The starting design is a 90-residue helical minibinder that lays its first two helices across the strands and neighboring loops of its target, a TF-B3 domain-containing protein from Malvaceae.

Target sequence: MTEIFKVVLDKIKKEKLRFHHNGGALPRGSNDLPVRNENGRSWKFNCKIEGGNCFSISGPEWRSFAKSKVNAMVTLYWEEDEHVYTIRVRN

Starting binder: QSPREIFRQVLNEVIPDFRNEVPKISRKKMVDDAFEGVKILLEQKGVGLENFSEESIRNAVAEEAEAYVEELVARGELTEAERERHRASQ

On binder helix 1, Glu13 and Asp17 both meet target His20 and hydrogen-bond to target Asn22 and Asn53, respectively. Phe18 rests on target Gly51 and Gly52, and Glu21 hydrogen-bonds to the Gly52 backbone. On binder helix 2, Ile40 covers target Arg18, Phe19 and Cys54, while Leu41 and Gln44 lie against His20. Binder Glu36 and Glu43 form salt bridges with target Arg18 and Lys13, respectively.

Every structure and binding effect here is a computed estimate, presumably sensible but never measured.

## Variant 1

What happens when the starting design, our first reference, takes on D17S, D33A, I40E and E43M?

Result: The variant comes out far behind in the prediction, with no reliable placement on the target. It shortens the hydrogen-bonding Asp17, trims the peripheral Asp33, puts a charge in place of hydrophobic Ile40 and removes the charge paired with target Lys13. Their effects cannot be separated.

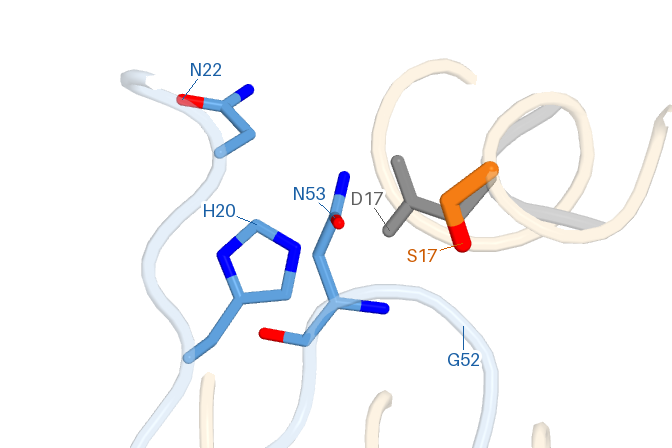
D17S laid onto the reference pose, with the old side chain gray, the new one orange and target His20, Asn22, Gly52 and Asn53 blue. Only one of the repeated predictions is pictured each time, with dashes for its possible hydrogen bonds; a bond that most other predictions lack is treated as absent in the text.

## Variant 2

How does an aromatic ring fare on helix 2, with L41F?

Result: It falls far behind. Leu41 sits against target His20, whereas the phenylalanine variant cannot be placed with confidence. The larger, rigid ring may not fit the space that leucine fills.

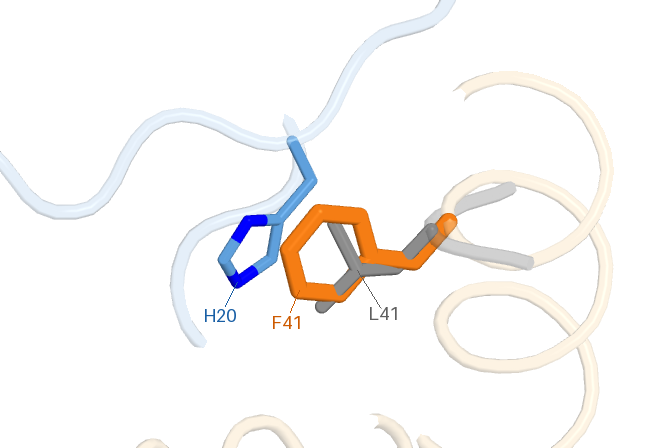
L41F beside target His20.

## Variant 3

What does shortening a side chain on helix 1 do, with I6V?

Result: This variant comes out ahead in the prediction and becomes the reference. Neither isoleucine nor valine keeps contact with the target here, so the contacts do not explain the gain.

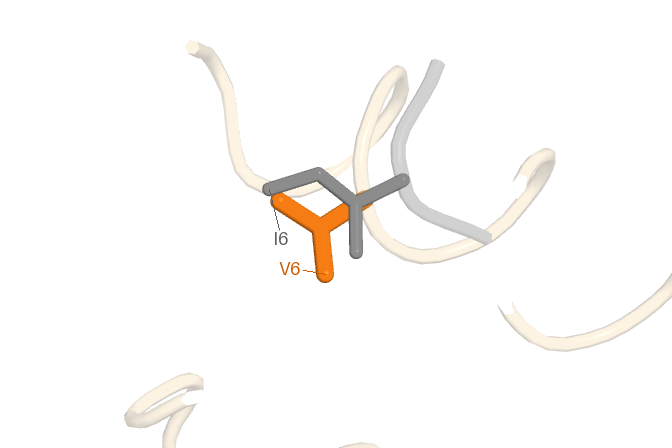
I6V, with no target residue near enough to draw.

## Variant 4

What follows from combining D17G, R19K, K24R and E54S?

Result: The prediction puts it ahead, and all four changes join the reference. Asp17 hydrogen-bonds to target His20 and Asn53 and presses against Gly52 and Asn53, while glycine only grazes Arg28, Gly52 and Asn53. The other three positions lie outside the interface, and binder Ile40 loses contact with target Cys54. Removing a side chain might ease the fit against the loop, though this variant isolates no single change.

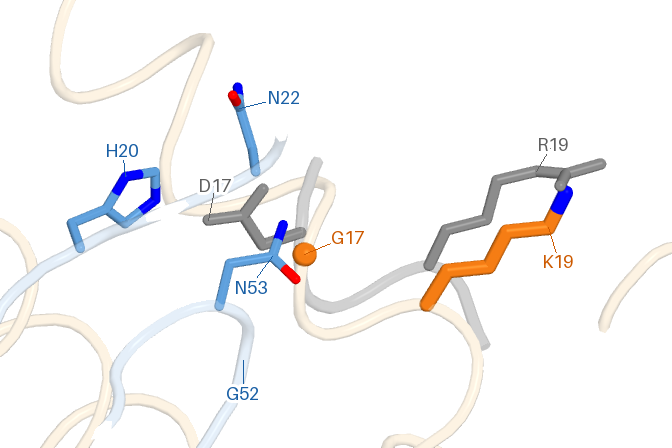
D17G and R19K, with target His20, Asn22, Gly52 and Asn53.

## Variant 5

Where do E13R, E21D, D33E and L41G leave the design?

Result: Far behind the reference, without a dependable binding arrangement. The charge reverses beside target Asn22, the side chain reaching the Gly52 backbone shortens, and the leucine against His20 disappears. D33E lengthens a residue at the rim. Any of these could contribute.

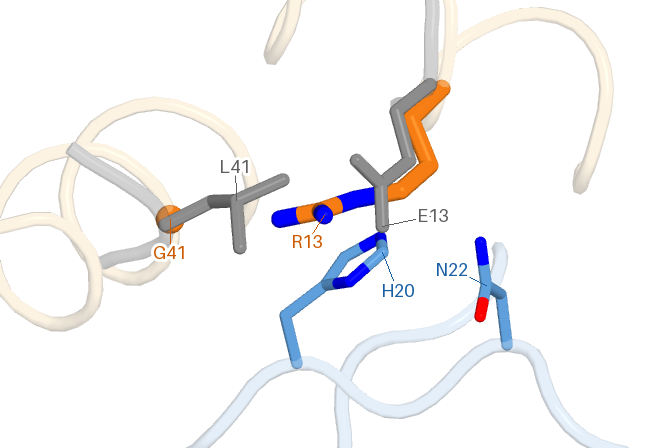
E13R and L41G, with target His20 and Asn22.

## Variant 6

What about adding a negative charge with Q9E?

Result: The two designs come out about level, and the reference stays. Neither side chain engages the target, so the new charge presumably has little to act on.

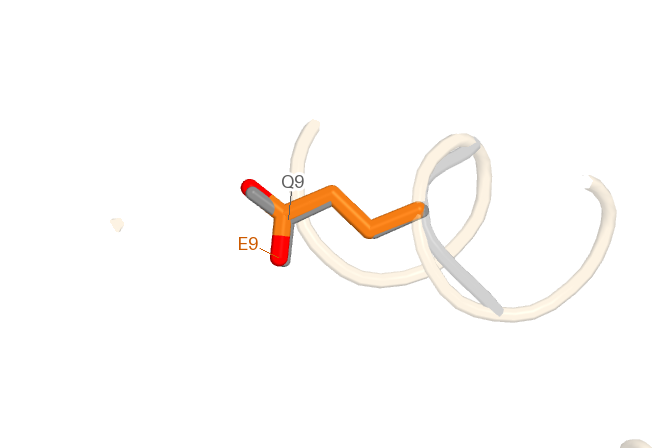
Q9E, with no target residue close enough to show.

## Variant 7

How does the polar change I40Q compare?

Result: It lands far behind in the prediction. Ile40 lies against target Arg18 and Phe19, and with glutamine no convincing complex emerges. Phenylalanine and the carbon stem of arginine offer a nonpolar surface, which probably suits isoleucine better than an amide needing hydrogen-bond partners.

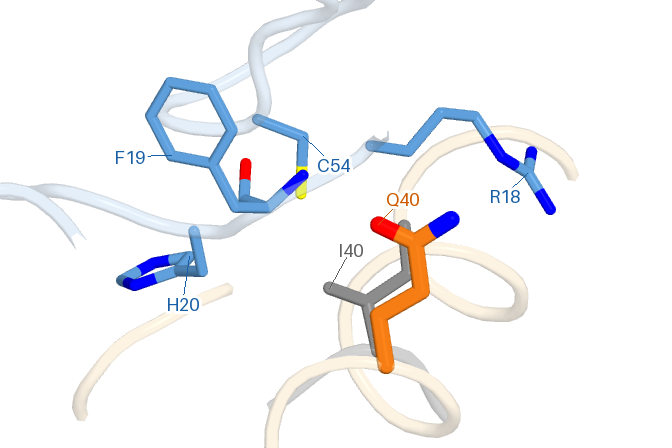
I40Q laid onto the reference pose, with target Arg18, Phe19, His20 and Cys54.

## Variant 8

What do E13D, V14Q, E21H and I40W do together?

Result: The variant trails by a wide margin, and its position on the target is uncertain. Tryptophan may be too bulky for the patch at target Arg18 and Phe19. However, the hydrogen-bond partners of target Asn22 and Gly52 also change, as does the valine near His20, so the cause stays open.

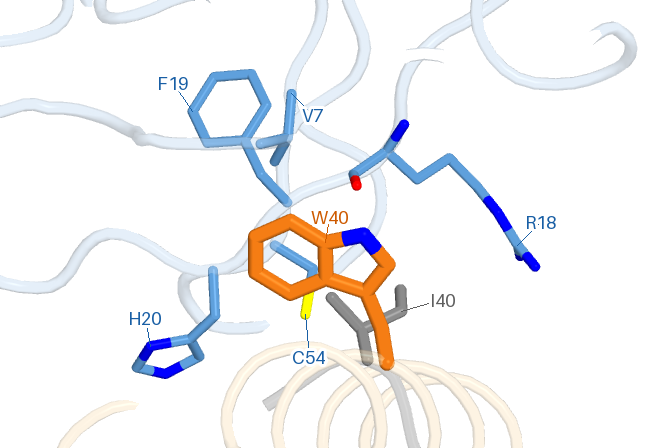
I40W laid onto the reference pose, with target Val7, Arg18, Phe19, His20 and Cys54.

## Variant 9

What comes of trading a charge for a large ring, with E36W?

Result: It comes out behind. Glu36 forms a salt bridge with target Arg18, which tryptophan merely brushes. Aromatic rings can stack on arginine, but this one apparently does not make up for the lost charge pair.

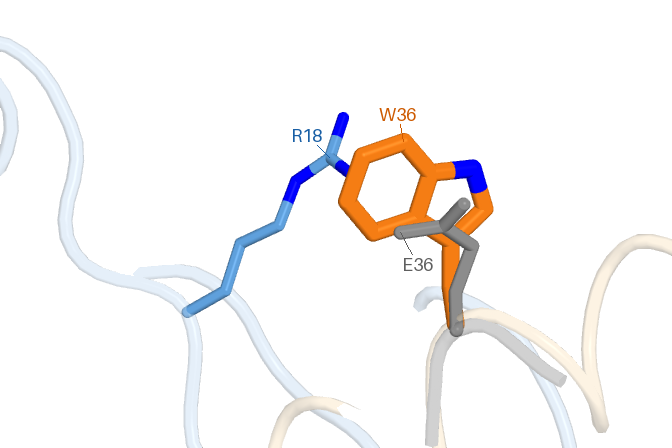
E36W beside target Arg18.

## Variant 10

How does a charge reversal on helix 3, E64R, turn out?

Result: The variant moves ahead in the prediction and is the new reference. Position 64 has no lasting contact with the target before or after, so the interface offers no explanation.

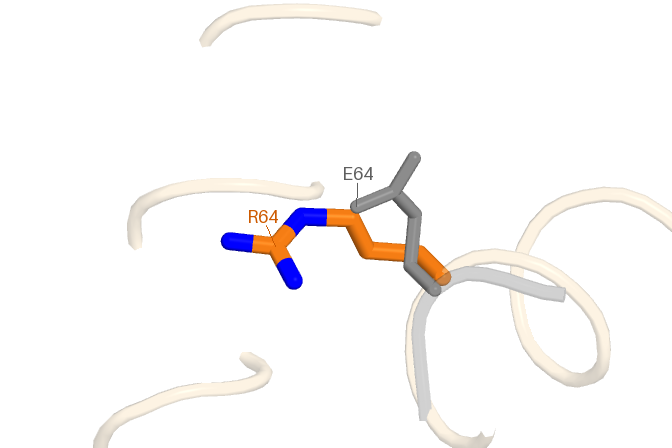
E64R, with no target residue within drawing range.

## Variant 11

What happens when G17D restores the starting residue?

Result: The design drops far behind. Where glycine only skims target Gly52 and Asn53, aspartate presses on both and regains its hydrogen bonds to His20 and Asn53. This single change shows that the prediction prefers glycine here, despite its sparser contacts. Crowding the loop or stripping water from a carboxylate may cost more than the hydrogen bonds return.

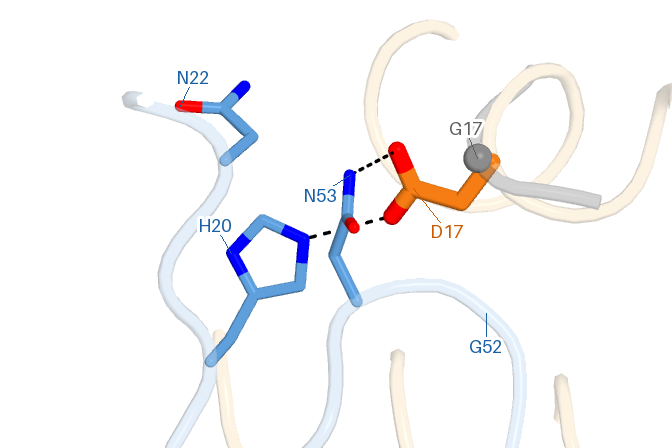
G17D, with target His20, Asn22, Gly52 and Asn53.

## Variant 12

How does the set F18L, E36P, G37S and E43Y perform?

Result: It comes out far behind, with no trustworthy fit. The binder loses its ring over target Gly51 and Gly52 and its acid facing Arg18, and proline may distort helix 2. Serine and tyrosine add bulk at light contacts with target Cys54 and Lys13. No one change can be blamed.

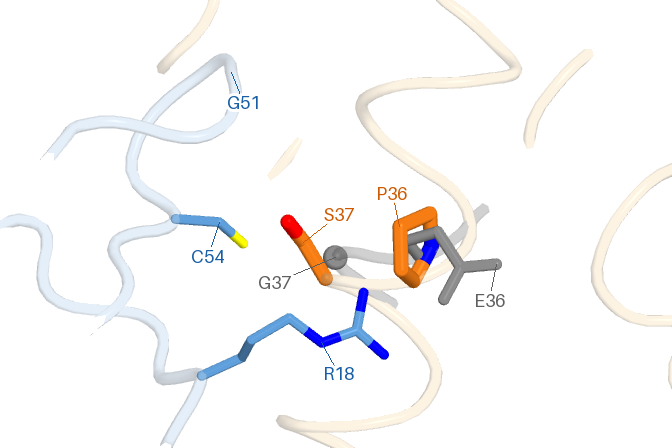
G37S and E36P laid onto the reference pose, with target Arg18, Gly51 and Cys54.

## Variant 13

What if E13Q, G17D, R64F and E66D arrive together?

Result: The prediction places it far behind. Glu13's hydrogen bond to target Asn22 gives way to faint glutamine contacts with His20 and Asn22. Asp17 again bonds to target His20 and Asn53, while positions 64 and 66 stay off the interface. G17D alone is costly enough that the others' roles are unclear.

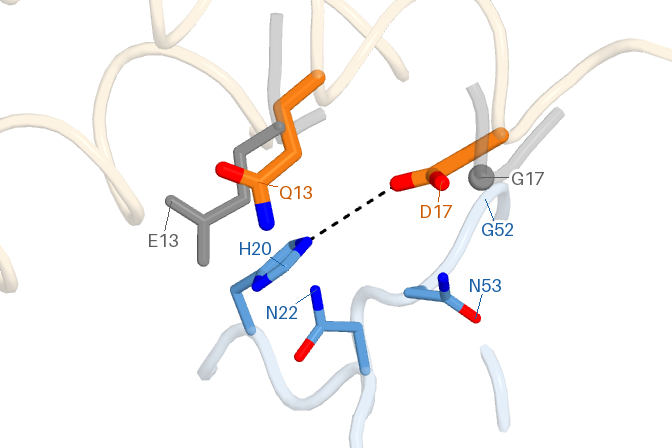
G17D and E13Q, with target His20, Asn22, Gly52 and Asn53.

## Variant 14

What difference does one extra carbon make, in V14L?

Result: It puts the design far behind. Valine lightly touches target His20, and leucine also grazes Cys54. Elsewhere, binder Glu43 regains its salt bridge with target Lys13, which has faded in the reference, while binder Gln44 leaves target Phe19. The longer side chain may shift how the helices sit.

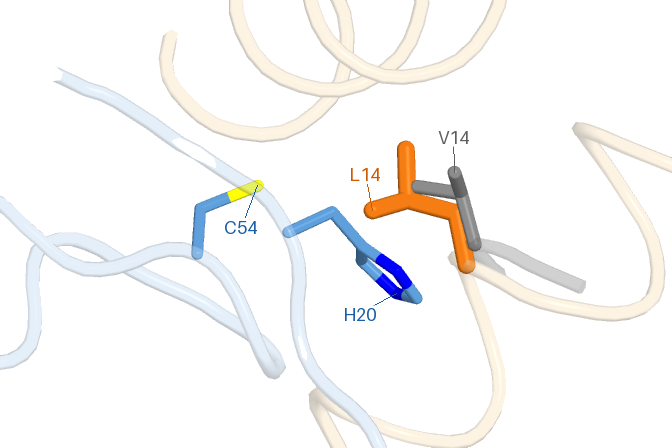
V14L, with target His20 and Cys54.

## Variant 15

How does an amide compare with an acid, in E21Q?

Result: The amide comes out far behind in the prediction. Both side chains hydrogen-bond to the backbone of target Gly52, so the contacts do not account for the gap. The negative charge itself may matter, perhaps by making a better hydrogen-bond acceptor.

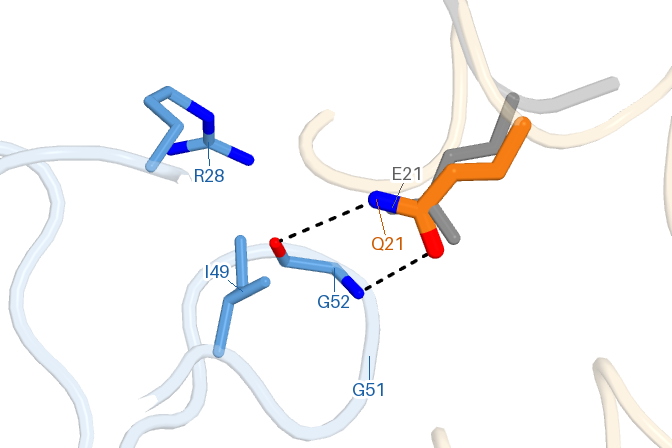
E21Q, with target Arg28, Ile49, Gly51 and Gly52.

## Variant 16

Where does a variant with E13G, G17I, E21L and E36R stand?

Result: Far behind, and it cannot be reliably positioned. The side chains that hydrogen-bond to target Asn22 and Gly52 are gone, isoleucine adds bulk beside the loop, and a positive charge replaces the partner of target Arg18. Each is a plausible cost.

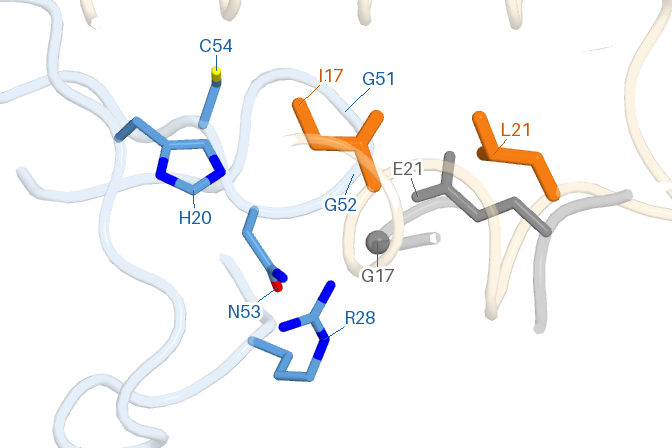
G17I and E21L laid onto the reference pose, with target His20, Arg28, Gly51, Gly52, Asn53 and Cys54.

## Variant 17

What does A88E do on helix 4?

Result: The prediction is essentially unchanged, and the change is not kept. Neither alanine nor glutamate takes part in the interface here.

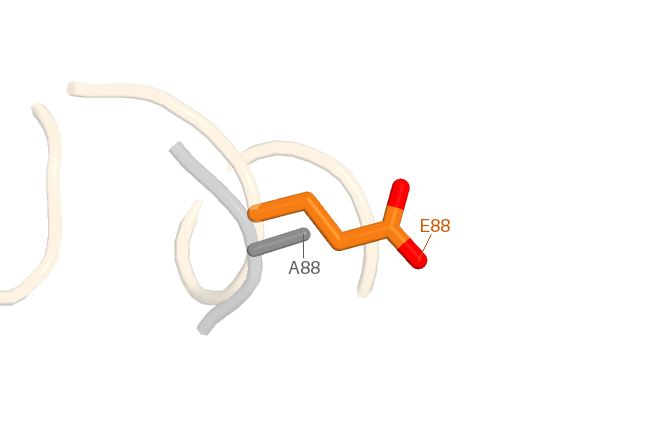
A88E, with no target residue near enough to show.

## Variant 18

How do F7L, K19R, D32E and A88E fare as a group?

Result: They come out far behind. None of these positions holds a contact with the target in either design, leaving the loss unexplained. Replacing Phe7 might disturb the binder's own packing, but that change is not tested alone.

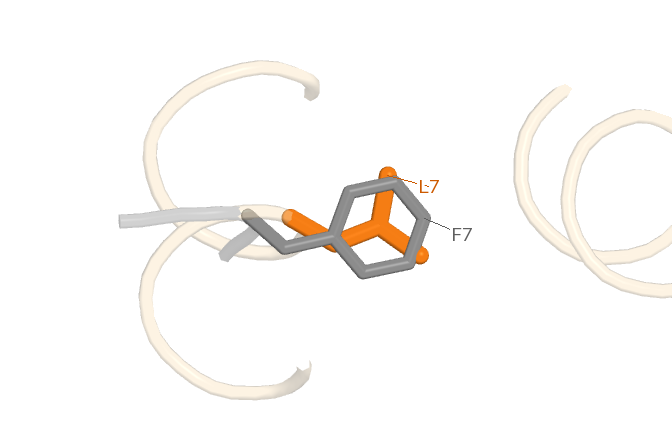
F7L, with no target residue close enough to draw.

## Variant 19

What is the effect of Q9E, G17D, L41F and H86E?

Result: The variant falls far behind in the prediction and has no well-defined place on the target. G17D, by the target loop, and L41F, by target His20, each cause a large loss alone and probably do so here. Binder Gln9 and His86 lie outside the interface.

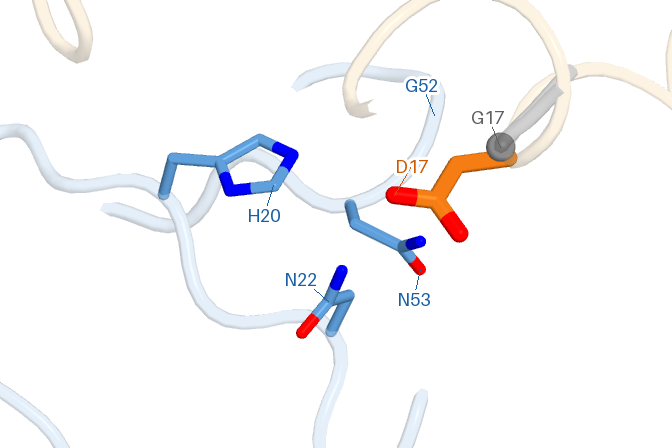
G17D laid onto the reference pose, with target His20, Asn22, Gly52 and Asn53.

## What the target wants

The best design is variant 10, which carries I6V, D17G, R19K, K24R, E54S and E64R. It comes out far ahead of the start, with a confidently predicted interface.

Final binder: QSPREVFRQVLNEVIPGFKNEVPRISRKKMVDDAFEGVKILLEQKGVGLENFSSESIRNAVAERAEAYVEELVARGELTEAERERHRASQ

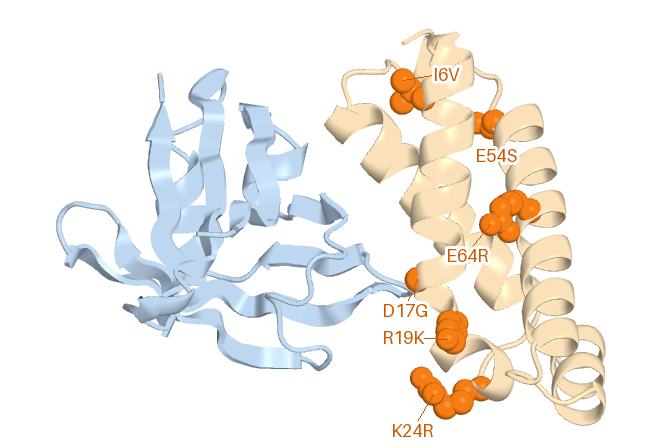
The final complex, with the target pale blue, the binder pale orange and side chains that differ from the start as orange spheres.

The predictions favor medium-sized aliphatic side chains against the target's strands: binder Ile40 on Arg18 and Phe19, Leu41 on His20, and the smaller Val14 nearby. Binder Phe18 covers target Gly51 and Gly52, and Gln44 lies against Phe19 and His20 while hydrogen-bonding to the His20 backbone, though neither binder residue is tested alone.

Around this center, they favor acids: Glu21 at the backbone of target Gly52, Glu36 at target Arg18 and, less certainly, Glu13 at target Asn22. At binder position 17, facing the loop, they prefer glycine to aspartate despite the lost hydrogen bonds. Changes outside the interface can move the prediction either way and need checking too. Within it, the predictions argue against extra bulk at 14 or 41, a polar side chain at 40, aspartate at 17, and giving up the glutamate at 21 or 36.